User: The target is a MarR family transcriptional regulator from Chloroflexota.

Target sequence: MARPDFFDVRQCVCAALRHADRAITQTYDEILAPSGLHITQFTLLAGLAQAAPISINRLAELMGMDRTTLTRNLGPLRQQGWVRVEEGEDHRVRVVTLTEEGKQVLAQAMPFWQQAQKQMIQQLGLEHVEALLAELSTAVESRH

Starting antibody Fv, numbered sequentially along each chain: VH: QVQLQESGPGLVAPSQSLSITCTVSGFPLSKYDVNWVRQPPGKGLEWLGMINRRGITSYNSALKSRLSISKDNSKSQVFLKMNSLHTDDTARYYCARDLLGSAHYWGQGTTLTVSS VL: DIVLTQSPASLSASVGETVTITCRASGNVLVGLAWYQQKQGKSPQLLVYYTTELLDGVPSRFSGSGSGTQYSLKINSLQPDDFGSYYCQHSSSSSATFGGGTKLEIK

A model of the two together, with the target as the first chain:
């Protein structure tokens, strides 16, 4: 029986993205650690600072997350007192707001996030980071 | 090589409309965002608006009612339109490619004079 | 919307001096601040992004600093080529704002 030829997994776009996501997430989480946030929490709080008060549905769209995953990620933020999730005027609509404590923790974390961004730019080069973000945006958009 | 070049009418009468074209080369408009900025003679820079790679626009809130930005990806052109011109709209108009919220690549600018 | 107030509006200095230009924001700048140089008759040129990062080719005698609402551009050992106008800038996902500018003139 002939051995099957194996493809090079480095040529698989999906595998490469998942590997990069895991590696970059670990790096950002390490740099953010003194702030008490990991990167997913930082980006949720930053999105809320920009868009709150906002419904769960709209926040999920903004963050590119399904609603179930978003709700799970909001749990620890609620427990810390950084966000509130309450019923809107329509009792079927859940609205997220950012508390004063949430604004404070986000502001304290911002310098660490900037450090992580600077490290990526130093590693890849500024123009390559810009091109990468452009291609990733295209990849996300092409689903539609 | 990334380049941007503005072209416009040069002289326009008050109450008329302005149309300025930014022609780009060296990058696709489908993947990069473009800003419009103006500078009145002897004065500072004023951001007018932007069009992102997906075609979504944002405008300076003070000018929003008079501005329209659009683009044609296939022609590598971005368009700025401004209605109801005043003499205060006399300025040098620039387009610039966005770089992480800043503008790295600028056109040379084109001068618009609004005069009766 | 965040308003940026630059100071001083104009500044005279000699070659070899060190100068500092400041930019005060009306609210916290989350992503950071950019600095531009504009020489007379020319387009603006980006010097600094993310508050402290120099664009490739910008001399190391330029430095940016700051956090929150207070930001600075420092120019050590001024050279003749450094005279011109300087602008700070912030942006968000839906807007951008420039400071009023600082004209740096040779004494």
């Amino acid at each position: 029986m002939a051995r099957p030829d194996f493809f090079d997994v480095r040529q698989c776009v999906c595998a490469a993205l998942r590997h990069a996501d895991r590696a970059i997430t670990q790096t950002y989480d390490e740099i953010l650690a003194p702030s008490g946030l990991h990167i997913t929490q930082f980006t949720l709080l930053a999105g809320l600072a920009q868009a709150a008060p906002i419904s769960i549905n709209r926040l999920a769209e903004l963050m590119g997350m399904d609603r179930t995953t978003l709700t799970r990620n909001l749990g620890p933020l609620r427990q810390q007192g950084w966000v509130r999730v309450e019923e809107g005027e329509d009792h079927r609509v859940r609205v997220v707001t950012l508390t004063e404590e949430g604004k404070q923790v986000l502001a304290q974390a911002m310098p660490f996030w900037q450090q992580a961004q600077k490290q990526m730019i130093q590693q890849l080069g500024l123009e390559h980071v810009e091109a990468l973000l452009a291609e990733l945006s295209t990849a996300v958009e092409s689903r539609h | 090589q990334v380049q941007l070049q503005e072209s416009g009418p040069g002289l326009v009468a008050p109450s008329q409309s302005l149309s300025i074209t930014c022609t780009v080369s060296g990058f696709p408009l489908s993947k990069y965002d473009v800003n419009w900025v103006r500078q009145p003679p002897g004065k500072g820079l004023e951001w007018l608006g932007m069009i992102n790679r997906r075609g979504i626009t944002s405008y300076n809130s003070a000018l929003k009612s008079r501005l329209s930005i659009s683009k044609d990806n296939s022609k590598s052109q971005v368009f700025l339109k401004m209605n109801s011109l005043h003499t205060d709209d006399t300025a040098r108009y620039y387009c610039a490619r966005d770089l992480l919220g800043s503008a790295h690549y600028w056109g040379q600018g084109t001068t618009l004079t609004v005069s009766s | 919307d965040i308003v940026l107030t630059q100071s001083p509006a104009s500044l005279s200095a000699s070659v070899g001096e060190t100068v500092t230009i400041t930019c005060r924001a009306s609210g916290n700048v989350l992503v950071g601040l950019a600095w531009y140089q504009q020489k007379q008759g020319k387009s603006p040129q980006l010097l600094v992004y993310y508050t402290t990062e120099l664009l490739d080719g910008v001399p190391s005698r330029f430095s940016g600093s700051g956090s929150g609402t207070q930001y600075s551009l420092k120019i050590n050992s001024l050279q003749p080529d450094d005279f011109g106008s300087y602008y700070c800038q912030h942006s968000s996902s839906s807007s951008a704002t420039f400071g009023g500018g600082t004209k740096l003139e040779i004494k």

Advisor: All structures and binding effects here are computed predictions, not measurements.

User: What does heavy Leu99Val in CDR-H3 do?

Advisor: Predicted binding is about the same, so the starting design remains the baseline. Valine lies against target Leu126 and Glu130 as leucine does, suggesting the shorter side chain suffices.

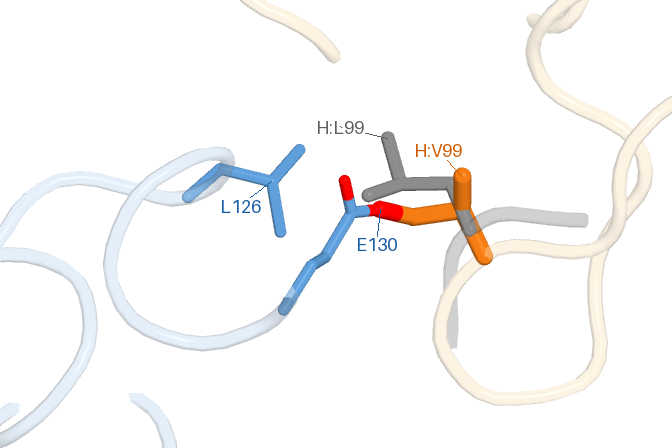
Heavy Leu99Val by target Leu126 and Glu130, with the old side chain gray, the new orange and target residues blue. Here and below, any dashes link polar atoms that lie close in one sampled model; only those that persist from model to model count as bonds in the text.

User: And combining it with heavy Ile56Ser, heavy His104Tyr and light Glu53Phe?

Advisor: This mutant is predicted to bind more tightly and becomes the baseline. In CDR-L2, position 53 trades a salt bridge with target Lys118 for packing across Gln114, Gln117, Lys118 and Ile121. Heavy 56 makes no lasting contact, and heavy 104 only grazes target Glu127. Heavy Leu100 gains target contacts, while heavy Arg97 loses its salt bridge to target Glu130. The phenylalanine's broad nonpolar face may help, but its effect is not isolated.

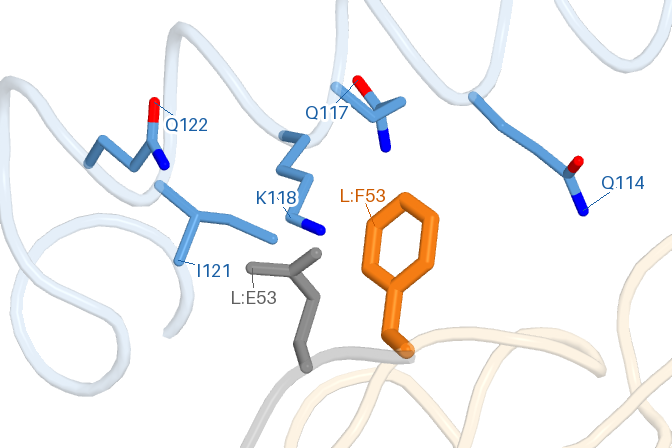
Light Glu53Phe with target Gln114, Gln117, Lys118, Ile121 and Gln122.

User: What about heavy Tyr32Gln with light Leu30Ile, Tyr49Trp and Tyr50Phe?

Advisor: Predicted binding is far worse, and no reliable complex emerges. In the baseline, these positions touch target Glu130, Met110, Ile121/Leu126 and Trp113, respectively. Phenylalanine also lacks the hydroxyl available to light Tyr50, which hydrogen-bonds to target Gln117. No single replacement can be blamed.

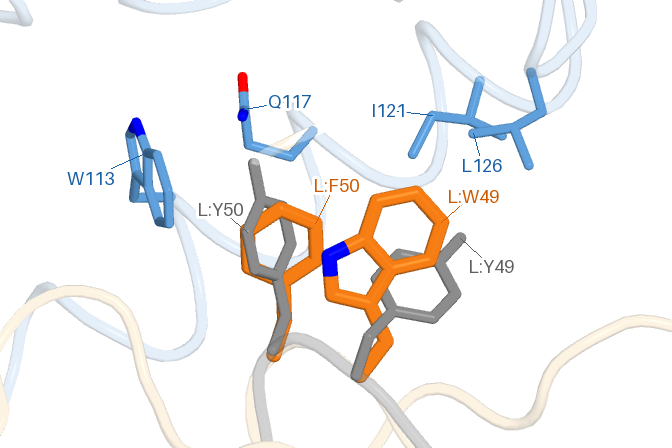
Light Tyr50Phe and Tyr49Trp with target Trp113, Gln117, Ile121 and Leu126.

User: How does light Thr51Val in CDR-L2 fare?

Advisor: It is predicted to bind better and is carried forward. Both side chains only brush target Gln114, but light Val31 now packs against that residue. Swapping a hydroxyl for a methyl may help indirectly by settling the neighboring loops.

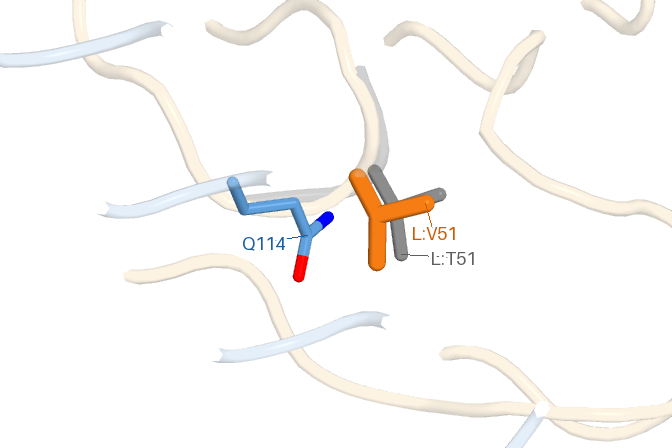
Light Thr51Val beside target Gln114.

User: What of heavy Arg54Asn, Leu100Phe, Tyr104Glu and Tyr105Arg together?

Advisor: The mutant is predicted to bind much more weakly, with no dependable binding geometry. It removes heavy Arg54's salt bridge to target Glu141 and replaces heavy Tyr105, which hydrogen-bonds to target Glu127. It also enlarges heavy Leu100, which fits against target Ile121, Leu126 and Val129, and may bring an acid near Glu127. Any of these could contribute.

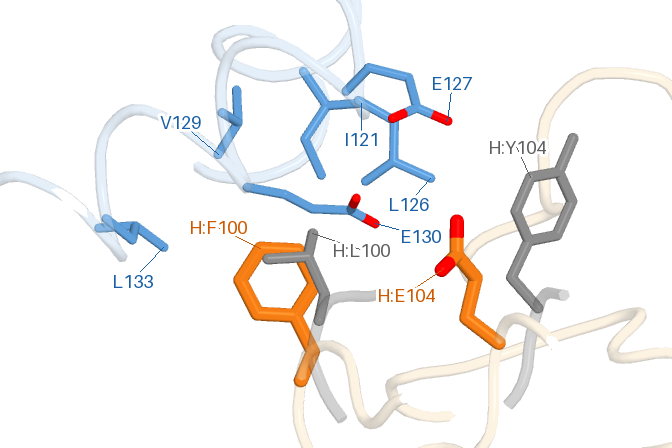
Heavy Leu100Phe and Tyr104Glu with target Ile121, Leu126, Glu127, Val129, Glu130 and Leu133.

User: And heavy Ser102Thr in CDR-H3?

Advisor: Binding is predicted to be weaker, so serine stays. Neither residue holds a contact with the target, but heavy Leu100 loses target Ile121, and heavy Asp98 approaches the like-charged target Glu130. The added methyl may shift the loop.

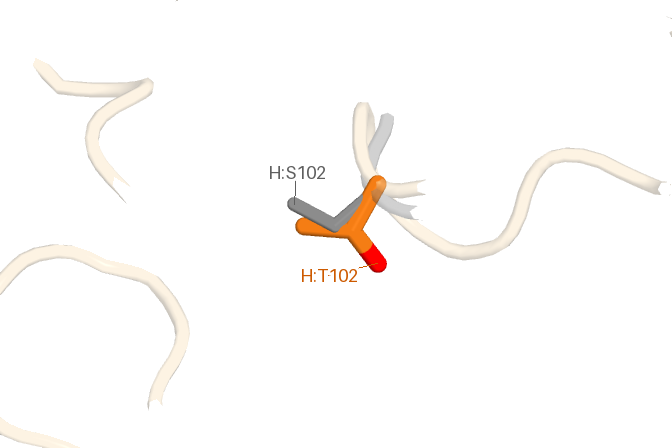
Heavy Ser102Thr, with no target residue near enough to draw.

User: What does light Tyr49Trp do alone?

Advisor: It is predicted to bind far worse. This framework tyrosine rests on target Ile121 and Leu126, whereas tryptophan keeps no stable contact. Light Val31 and Phe53 also lose target Gln114, and Phe53 loses Gln117. The larger ring probably fits poorly and unsettles its neighbors.

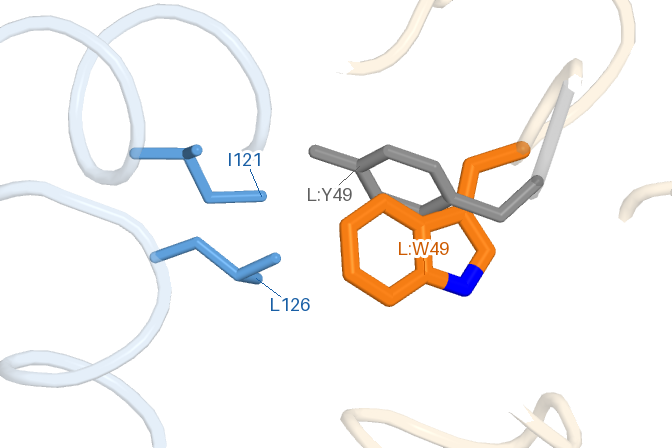
Light Tyr49Trp with target Ile121 and Leu126.

User: How about heavy Tyr32Thr, Asp98Glu and Leu100Ile with light Tyr50Trp?

Advisor: This combination is predicted to bind worse. Heavy 32 loses target Glu130, which heavy 98 still only skims. Heavy Ile100 packs on Glu130 but gives up leucine's backbone hydrogen bond to it and the contact with target Ile121. Light Trp50 leaves target Trp113 and Gln114 for Gln117, Ile121 and Leu133. The new packing apparently does not repay the losses.

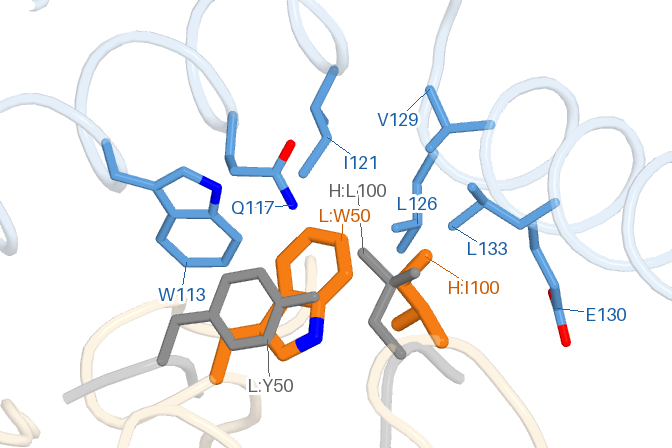
Heavy Leu100Ile and light Tyr50Trp with target Trp113, Gln117, Ile121, Leu126, Val129, Glu130 and Leu133.

User: And heavy Tyr105His with light Tyr50Thr, Thr52His and Phe53Tyr?

Advisor: Much weaker binding is predicted, and the antibody cannot be placed with confidence. Threonine lacks the ring that light Tyr50 lays on target Trp113, and histidine may not reach target Glu127 as heavy Tyr105 does. Light 52, at the fringe of target Gln114, grows bulkier, while light 53 gains a hydroxyl near target Ile121. Their effects cannot be separated.

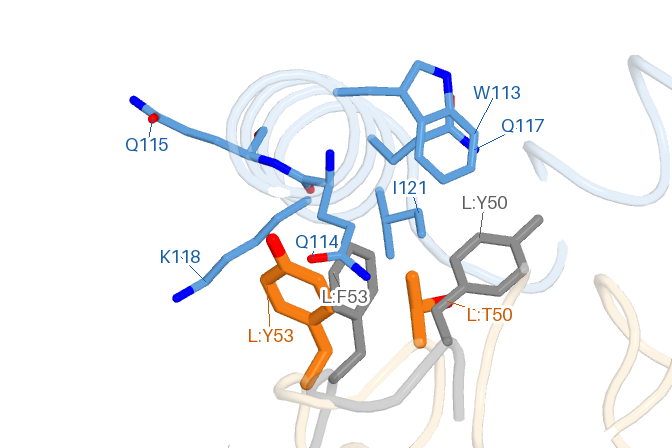
Light Phe53Tyr and Tyr50Thr with target Trp113, Gln114, Gln115, Gln117, Lys118 and Ile121.

User: What happens with heavy Asp98Leu and Leu100Ile plus light Tyr49Asp and Leu55Ile?

Advisor: The prediction is far worse binding, without a trustworthy structure. Heavy 98 and light 55 hardly meet the target in the baseline, but heavy 100 and light 49 both cover target Ile121 and Leu126. A charged aspartate plausibly suits that nonpolar patch poorly, though it is not tested alone.

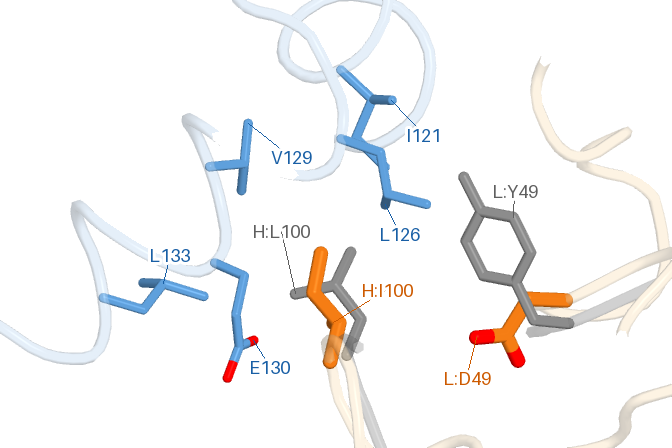
Heavy Leu100Ile and light Tyr49Asp with target Ile121, Leu126, Val129, Glu130 and Leu133.

User: What about heavy Tyr104Asn with light Leu30Ile, Tyr50Gly and Val51Tyr?

Advisor: It is predicted to bind far more weakly, and its placement is uncertain. Glycine removes the ring facing target Trp113, and isoleucine reshapes the side chain against target Ala49 and Met110. The other replacements change peripheral positions. Lost light-chain packing is one possible cause.

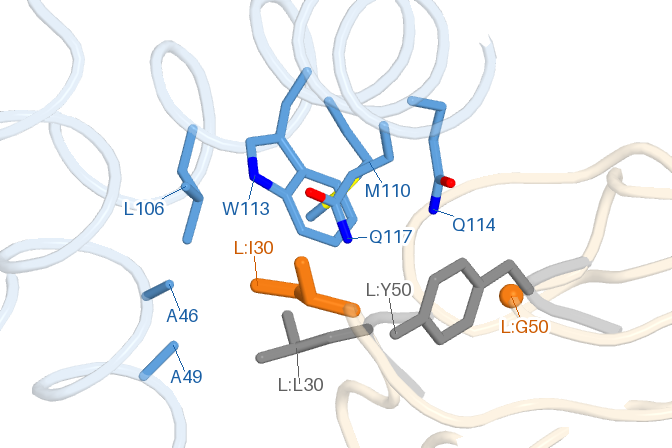
Light Leu30Ile and Tyr50Gly with target Ala46, Ala49, Leu106, Met110, Trp113, Gln114 and Gln117.

User: And heavy Tyr104Lys with light Tyr49Ile, Tyr50Arg and Val51Thr?

Advisor: This mutant is predicted to bind much worse. Heavy Lys104 gains a salt bridge to target Glu127, but light Ile49 keeps only target Leu126, light Arg50 scarcely reaches target Trp113 and Gln117, and light Thr51 makes no lasting contact. Light Val31 and Phe53 lose packing too. The charge pair seems unable to compensate.

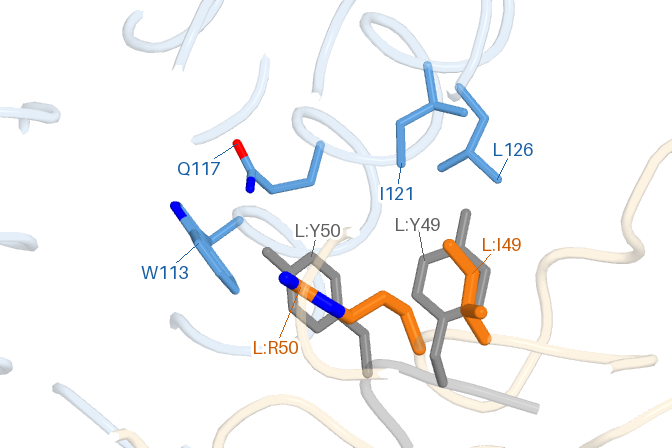
Light Tyr49Ile and Tyr50Arg with target Trp113, Gln117, Ile121 and Leu126.

User: What does heavy Arg54Lys in CDR-H2 do?

Advisor: Predicted binding is essentially unchanged, and the baseline keeps arginine. Lysine preserves both the packing and the salt bridge with target Glu141, so either long, positive side chain appears to serve.

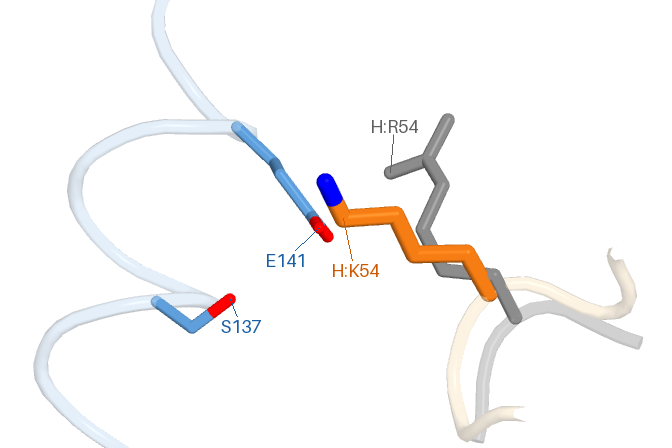
Heavy Arg54Lys with target Ser137 and Glu141.

User: How does light Leu30Thr in CDR-L1 fare?

Advisor: It is predicted to bind far more weakly. Leucine spans target Ala49 and Met110, while threonine reaches only Met110. A shorter, more polar side chain probably covers this nonpolar surface poorly.

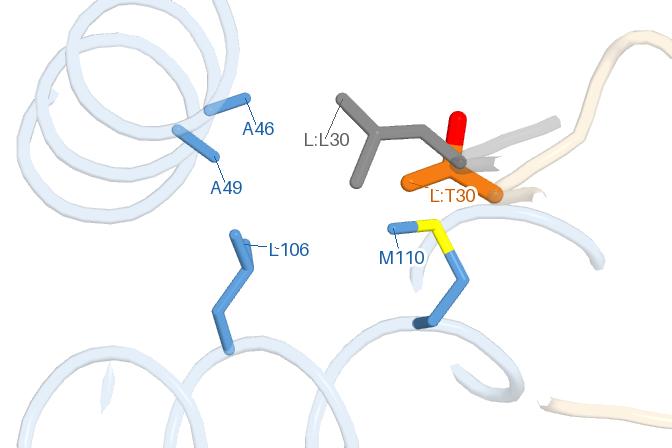
Light Leu30Thr with target Ala46, Ala49, Leu106 and Met110.

User: And heavy Tyr104Phe in CDR-H3?

Advisor: Tighter binding is predicted, making this the baseline. Tyrosine grazes target Glu127, while phenylalanine has no persistent contact. Heavy Arg97 switches its salt bridge from Glu127 to target Glu130, and heavy Leu100 packs on Glu130 as heavy Tyr32 and Val99 leave it. The benefit may come from this rearrangement, though the contacts do not settle it.

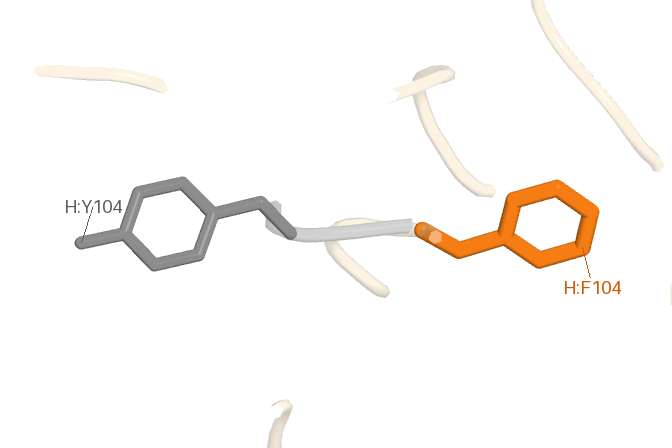
Heavy Tyr104Phe, with the old binder laid onto the new pose and no target residue near enough to draw.

User: What about heavy Lys31Leu in CDR-H1?

Advisor: It is predicted to bind worse, so lysine stays. Leucine still touches target Ala134 but loses the packing and salt bridge with target Glu135, suggesting that the positive charge matters here.

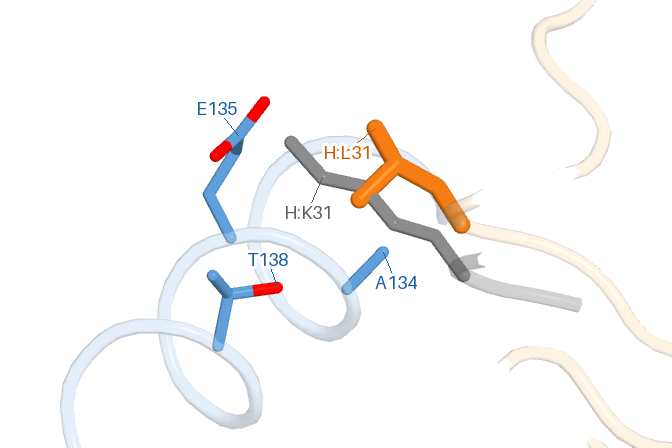
Heavy Lys31Leu with target Ala134, Glu135 and Thr138.

User: Which design is best overall, and what does this target want?

Advisor: The best carries heavy Ile56Ser, Leu99Val and His104Phe with light Thr51Val and Glu53Phe. It is predicted to bind far better than the start, with moderate confidence in the modelled interface.

Final sequences: VH: QVQLQESGPGLVAPSQSLSITCTVSGFPLSKYDVNWVRQPPGKGLEWLGMINRRGSTSYNSALKSRLSISKDNSKSQVFLKMNSLHTDDTARYYCARDVLGSAFYWGQGTTLTVSS VL: DIVLTQSPASLSASVGETVTITCRASGNVLVGLAWYQQKQGKSPQLLVYYVTFLLDGVPSRFSGSGSGTQYSLKINSLQPDDFGSYYCQHSSSSSATFGGGTKLEIK

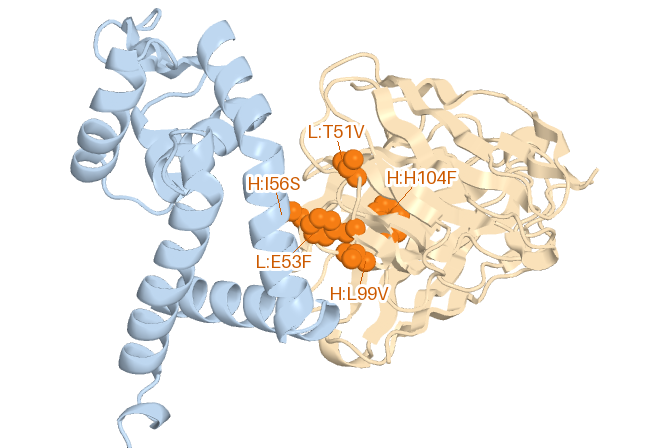
The final complex, target pale blue and binder pale orange, with side chains that differ from the start as orange spheres.

The predictions favor nonpolar and aromatic cover on the target's helices. Light Leu30 and Val31 meet target Met110, light Tyr50 meets target Trp113, light Phe53 spans target Gln114, Gln117, Lys118 and Ile121, and light Tyr49 and heavy Leu100 share target Leu126. Along the acidic stretch they favor positive side chains: heavy Arg97 for target Glu130, heavy Lys31 for target Glu135, and arginine or lysine at heavy 54 for target Glu141. At the margins, they prefer valine at light 51 and phenylalanine at heavy 104.

They disfavor tryptophan at light 49, threonine at light 30 or heavy 102, and leucine at heavy 31. Every mutant replacing light Tyr50 is also predicted to bind worse, although each carries other replacements.